Interviewer: What is the target, and where does the binder sit?

Designer: It is glucose-1-phosphate thymidylyltransferase from Kryptobacter tengchongensis, possibly just one domain of it. The site combines a largely hydrophobic helical surface with neighbouring loops. Every structure and outcome here is computed rather than measured.

Interviewer: The target sequence is: MFVGLTMGDHSKSGINLMFNTGTVVGVSCNIYGAGLPPKFIPSFSWGGAEDGFVTYRIDKAIEVAKRVMARRKVQFTEVDEKLFRKVFELTQEERERNGVKD

The starting minibinder, our first template, is: QSLRISAEEFDRQVERLAESAPPDERVVVKGRYAALVYLINGGPPFASMVEHMRELAESDAPEEYREQAREFLAAQ

This is the structural model for those sequences.
């Protein structure tokens, strides 16, 4: 994963970031497109301000996490998978309340 | 582009995870989730992540988890 490259701290999003300084973001969120994102982006949200959000599939999120950790020579364990799936379950209601479609 | 989880939301999620786990598993749950999020999130760890890893390292959890926690702490 190119975490530092995806931060965008001095690029297109500089002005938008100032408007969203108080934005709360969950785990495993992917944002694309332009516009002003909402002040709360629930865990496992995939989308953007213009198109709206859909649920980032848990199996894909786990696959990505495994690849990121493997590049750092860290094993993704059964405990890690159970934790990720539990967080996905615990955050479902937040996605529903905030218009994140399945 | 991926976004980093907010420290505020991470703390809330850890609390919910711990509440949903049996009491004797909570230290492992908190430390492992902290490690998982740190690796995915990138950047410097939140203070609460470090605290959870310290608690894991000092616990009676299986040695493999305690060793991983100590390695995390040594790298900070």
């Amino acid at each position: 994963m190119f975490v530092g490259l995806t931060m965008g701290d001095h690029s297109k999003s500089g002005i938008n970031l100032m408007f969203n300084t108080g934005t709360v973001v969950g785990v495993s969120c992917n944002i694309y497109g332009a516009g002003l994102p909402p002040k709360f982006i629930p865990s496992f949200s995939w989308g953007g301000a213009e198109d709206g959000f859909v649920t980032y599939r848990i199996d894909k999120a786990i696959e990505v996490a495994k690849r990121v950790m493997a590049r750092r020579k860290v094993q993704f364990t059964e405990v890690d998978e159970k934790l990720f799936r539990k967080v996905f379950e615990l955050t479902q209601e937040e996605r529903e309340r905030n218009g994140v479609k399945d | 582009q991926s976004l980093r989880i907010s420290a505020e939301e991470f703390d809330r999620q850890v609390e919910r995870l711990a509440e949903s786990a049996p009491p004797d598993e909570r230290v492992v749950v908190k430390g492992r989730y902290a490690a998982l999020v740190y690796l995915i999130n990138g950047g410097p760890p939140f203070a609460s992540m470090v605290e959870h890893m310290r608690e894991l390292a000092e616990s009676d959890a299986p040695e493999e988890y305690r060793e991983q926690a100590r390695e995390f702490l040594a790298a900070q």

How do they meet?

Designer: The binder's opening loop follows the target's loop from Val24 to Ile31. Its helix 1 reaches the target's Leu90 and Glu94, and its helix 2 lies against the target's Met69, Leu83 and Phe84.

Interviewer: Each trial edits the binder and is compared with the template, the best design so far. What does I40L+E64Q do?

Designer: It ranks worse. In helix 2, Leu40 keeps isoleucine's contacts with the target's Ala65 and Phe84 and adds His10 and Val68. Gln64 in helix 4 only grazes the target. The binder's opening loop loses backbone hydrogen bonds, though neither edit clearly explains that.

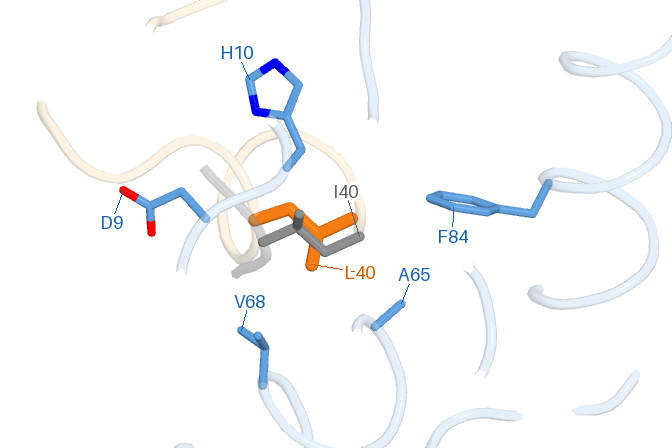
I40L near the target's His10, Ala65, Val68 and Phe84, with the old side chain gray, the new one orange and target residues blue. In every panel, a dashed line is a polar contact in that particular model; the text counts only contacts that most of the models share.

Interviewer: What about I5T+S6K, in the opening loop?

Designer: That is predicted to be strongly damaging. Ile5 rests on the target's Gly26 and Val27, while Ser6 hydrogen-bonds to the backbone of its Val25. The smaller, polar Thr5 just brushes the target's Val24, Lys6 finds no steady partner, and the pose shifts.

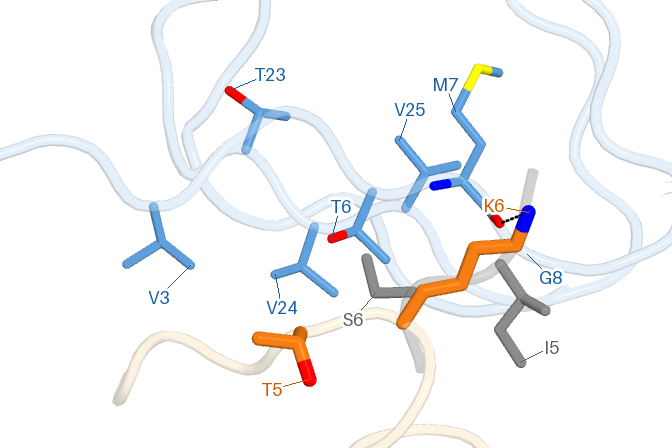
I5T+S6K beside the target's Thr23, Val24 and Val25.

Interviewer: And Q1L+R12K?

Designer: The calculation disfavors it. At the binder's tip, Leu1 keeps a backbone bond to the target's Ile31 and adds contacts with Leu5 and Phe19. In helix 1, however, Lys12 loses arginine's salt bridge to the target's Glu94, so preserving the charge may not be enough.

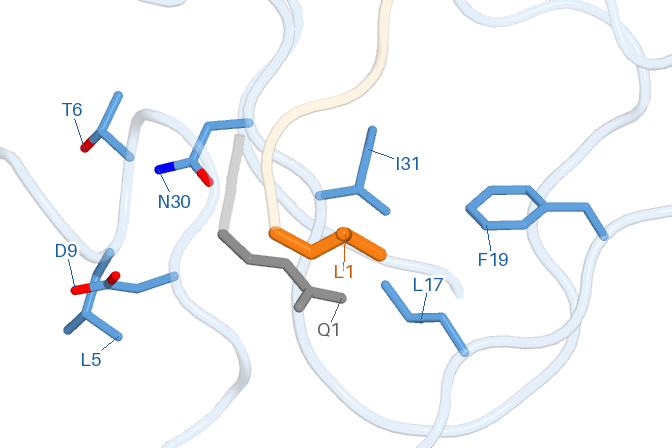
Q1L among the target's Leu5, Phe19 and Ile31.

Interviewer: How does L17F+L39K fare?

Designer: It ranks far worse, with no reliable placement of the binder. In the template, Leu17 of helix 1 lies against the target's Lys86 and Val87, and Leu39 of helix 2 against its Met69 and Val74. A bulky ring could crowd the first patch, and a charge could be costly in the second.

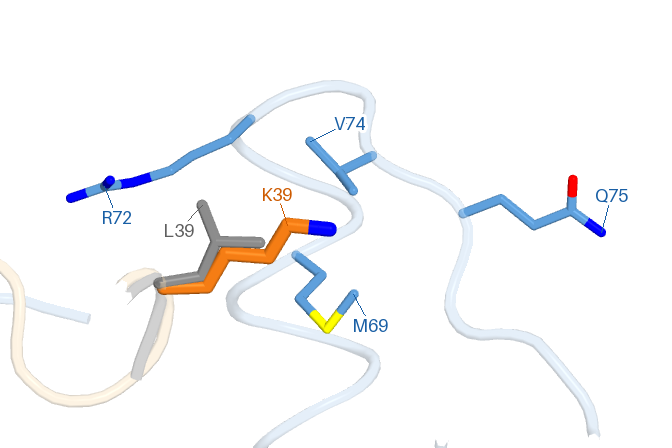
L39K laid onto the template's pose, near the target's Met69, Arg72 and Val74.

Interviewer: What happens with S20F+R32Y?

Designer: The pair is predicted to be highly deleterious, and the pose becomes uncertain. Ser20 of helix 1 hardly reaches the target, but Arg32 of helix 2 pairs with the target's Asp80 and leans on Leu83. Tyrosine cannot form that salt bridge, which is one plausible cause.

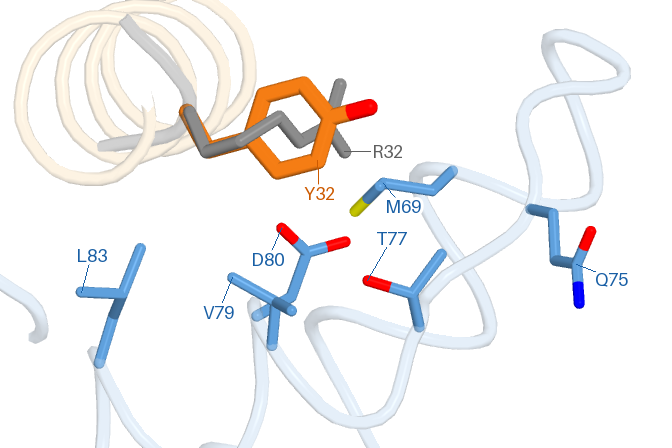
R32Y laid onto the template's pose, near the target's Val79, Asp80 and Leu83.

Interviewer: What does I5V+N41Y give?

Designer: It is strongly disfavored. The binder's Val5 still touches the target's Gly26 and Val27. In helix 2, where Asn41 has no steady contact, tyrosine reaches the target's Val27 and hydrogen-bonds to the backbone of Ser28. Yet the pose shifts and the opening loop loses backbone bonds, perhaps because the ring crowds this corner or valine underfills it.

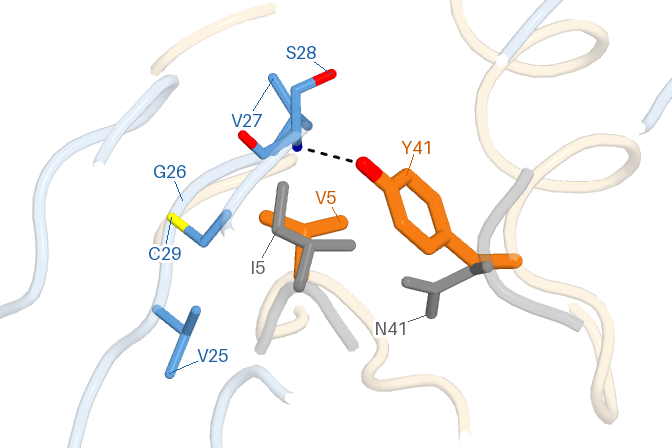
I5V+N41Y around the target's Gly26, Val27 and Ser28.

Interviewer: And S20E+V29F?

Designer: This ranks much worse. Glu20 gains a salt bridge to the target's Lys86 and touches Leu90, while Phe29 in helix 2 meets the target's Leu83, as valine does. The binder's opening loop again loses hydrogen bonds. The local contacts look reasonable and do not explain the result.

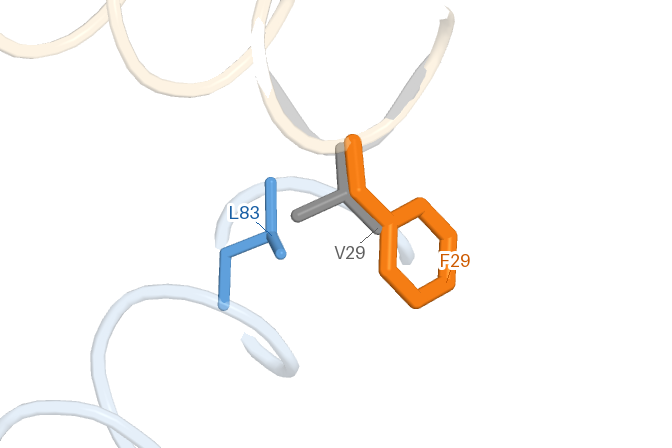
V29F next to the target's Leu83.

Interviewer: What about E9I+R16Y, both in helix 1?

Designer: It is predicted to be severely damaging, leaving no dependable pose. Replacing Glu9, which touches the target's Val25, removes a like charge near the target's Glu94. But Arg16 forms a salt bridge with that glutamate and both rests on and hydrogen-bonds to the target's Leu90. Losing it may outweigh any relief.

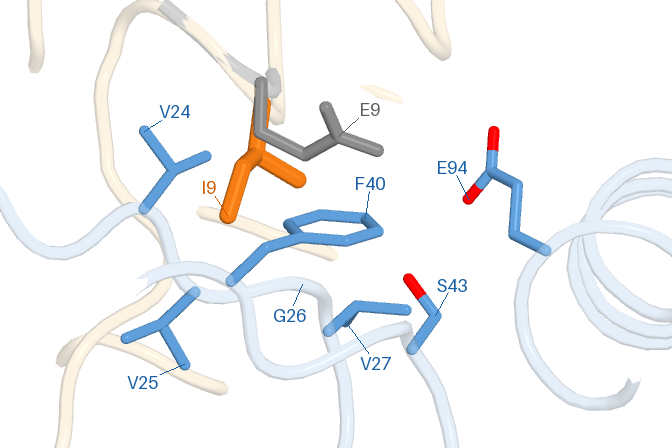
E9I laid onto the template's pose, near the target's Val25, Phe40 and Glu94.

Interviewer: How does E8F+I40Y compare?

Designer: It ranks far worse. In helix 1, Glu8 skims the target's Val24, and phenylalanine makes no lasting contact. Tyr40 keeps the target's Ala65 but loses Phe84, suggesting that a large, polar-tipped ring fits poorly there. The binder's Ser6 also loses part of its hold.

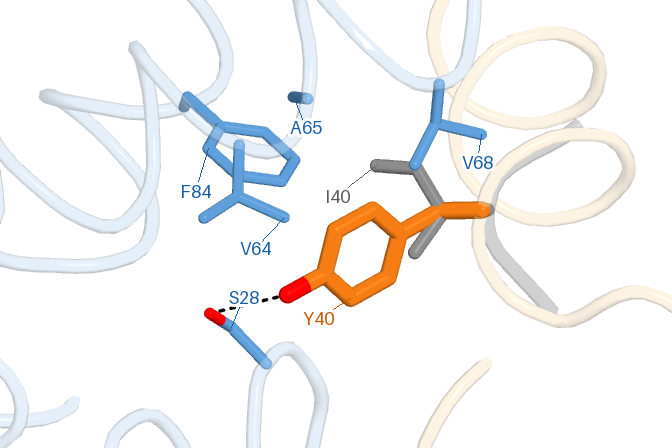
I40Y near the target's Ala65, Val68 and Phe84.

Interviewer: And E8A+Y33F?

Designer: The calculation strongly disfavors it and cannot place the binder with confidence. Glu8 is peripheral, while Tyr33 in helix 2 lies on the target's Leu83 and Val87. Phenylalanine lacks only the hydroxyl, which has no evident bond to the target, so the contacts leave this unexplained.

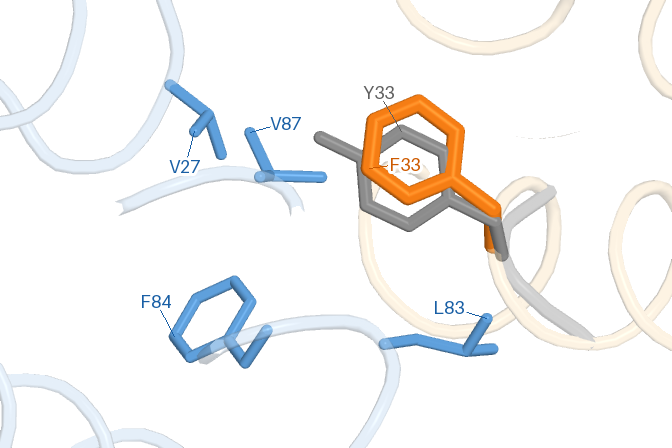
Y33F laid onto the template's pose, near the target's Leu83, Phe84 and Val87.

Interviewer: What does N41E+Q68E do?

Designer: It is predicted to be advantageous, and both edits enter the template. Neither original residue has a steady contact. Glu41 now lies on the target's Val27 and hydrogen-bonds to the backbone of Ser28, while Glu68 in helix 4 touches the target's Phe2. Tyr41 reaches the same partners, so the slimmer, flexible glutamate may fit more easily, but the credit belongs to the pair.

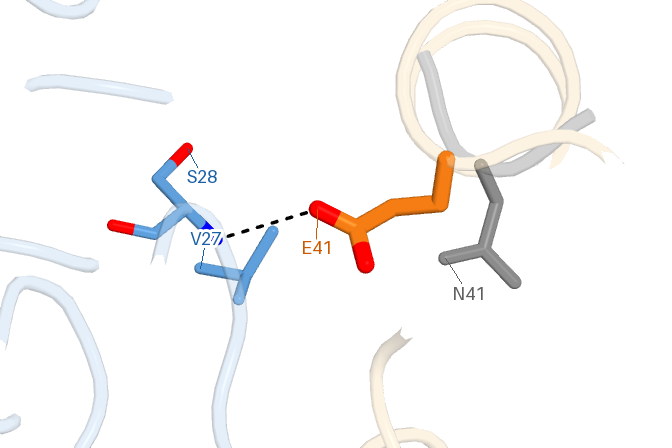
N41E beside the target's Val27 and Ser28.

Interviewer: On that template, what about S2F+I5N?

Designer: It ranks far worse. In the opening loop, position 2 has only glancing contacts as either serine or phenylalanine. Asn5 leaves the target's Gly26 and Val27 to hydrogen-bond with Gly22, and the binder's Glu41 loses Val27 too. A polar side chain probably suits isoleucine's hydrophobic spot poorly.

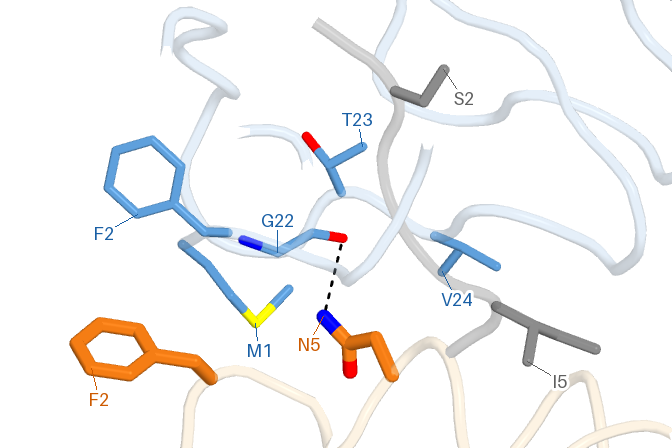
S2F+I5N near the target's Phe2, Gly22 and Val24, with the old binder laid onto the new pose.

Interviewer: And L39R+E71Q?

Designer: That is predicted to be deleterious. Arg39 keeps the target's Met69 and Val74 and adds a backbone hydrogen bond with Arg72, but loses leucine's contacts in this template with the target's Phe2 and Leu5. Gln71 in helix 4 gives up only a faint touch. As with lysine, a positive charge seems ill suited to this oily patch beside an arginine.

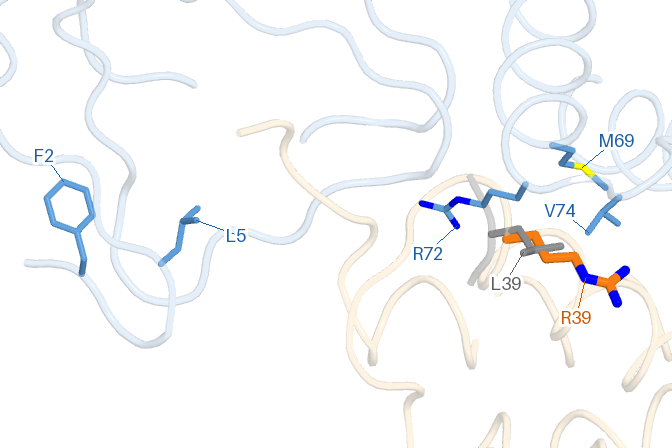
L39R among the target's Phe2, Met69, Arg72 and Val74.

Interviewer: How about Y33I+Y65M?

Designer: It is heavily disfavored. Ile33 only skims the target's Leu83 and Val87, where tyrosine sits firmly, and the pose shifts. In helix 4, Met65 settles on the target's Val79, which Tyr65 merely grazes. Lost packing at position 33 is the likelier problem.

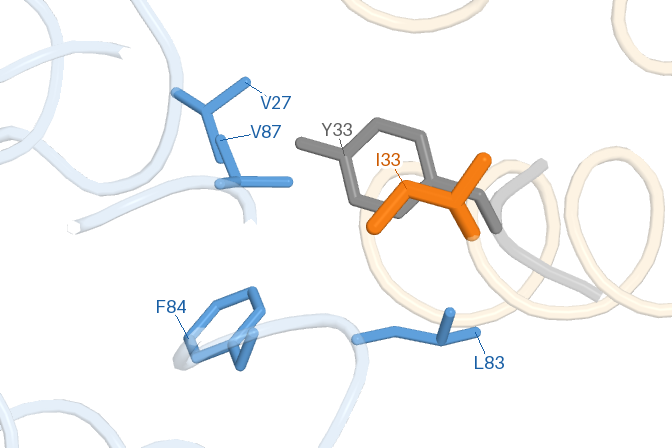
Y33I near the target's Leu83, Phe84 and Val87.

Interviewer: What comes of S6Q+A35G?

Designer: It ranks worse. Gln6 keeps a hydrogen bond to the target's Thr23 but loses serine's contacts with Val24 and Val25, perhaps being too long to tuck against that backbone. Gly35 gives up most of alanine's contact with the target's Phe2 and may also loosen helix 2.

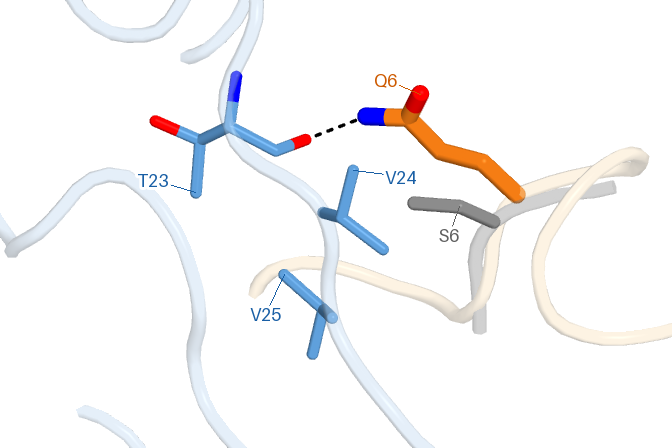
S6Q beside the target's Thr23, Val24 and Val25.

Interviewer: And A35L+Y65M?

Designer: This is predicted to be beneficial and becomes the template. Leu35 trades the target's Phe2 for a light touch on Val74, and the flexible, nonpolar Met65 again settles on the target's Val79. The binder's Leu17, Arg32 and Leu39 gain packing, while Leu36 and Ile40 lose some. Neither edit is isolated, but Y65M's presence here points further to Y33I as the earlier liability.

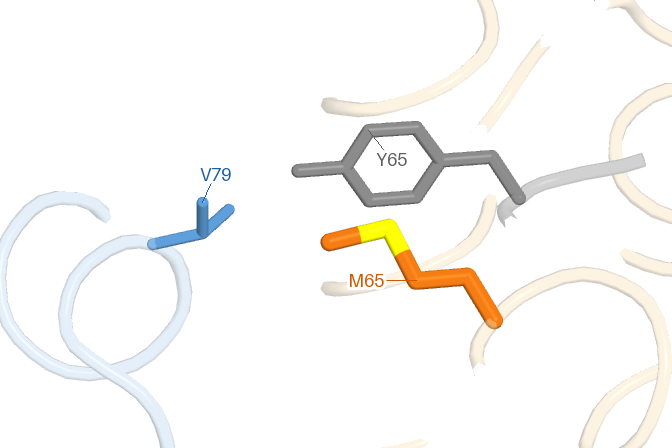
Y65M next to the target's Val79.

Interviewer: What about E8A+E68Q?

Designer: It is predicted to be neutral, so the template stays. Ala8 loses a marginal contact. In this template Glu68 only brushes the target's Lys73, Val74 and Gln75, and glutamine still brushes Val74. With both apparently dispensable, suspicion falls on Y33F in the earlier E8A pair, and N41E looks the likelier source of its pair's gain, though the templates differ.

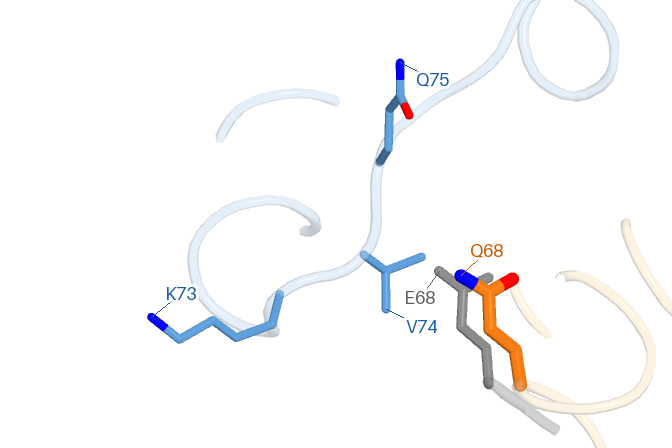
E68Q near the target's Lys73, Val74 and Gln75.

Interviewer: Which design is best overall?

Designer: The one carrying A35L+N41E+Y65M+Q68E, which ranks far better than the start and has a confidently predicted interface. Its sequence is: QSLRISAEEFDRQVERLAESAPPDERVVVKGRYALLVYLIEGGPPFASMVEHMRELAESDAPEEMREEAREFLAAQ

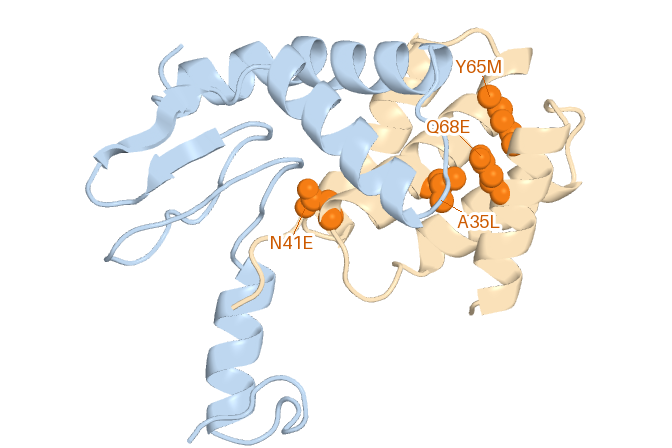
The whole final complex, with the target pale blue, the binder pale orange and side chains that differ from the start as orange spheres.

Interviewer: What does this target want from a binder?

Designer: The predictions favor a hydrophobic face on the target's helices, made of the binder's Leu17, Val29, Tyr33, Leu36, Leu39 and Ile40, with Met65 on the target's Val79. Around it, they favor arginines at binder positions 12 and 16 facing the target's Glu94, and at 32 facing its Asp80. Along the target's loop, they favor nonpolar Ile5, small hydrogen-bonding Ser6, and Glu41 reaching the backbone of the target's Ser28.

Because edits come in pairs, each preference is an inference. The calculation disfavors designs with polar residues at binder position 5, long ones at 6, positive charge at 39, or replacements for Tyr33, Ile40 or those arginines. Every variant introducing an aromatic ring also ranks far worse, and a new contact seldom makes up for disturbing the established ones.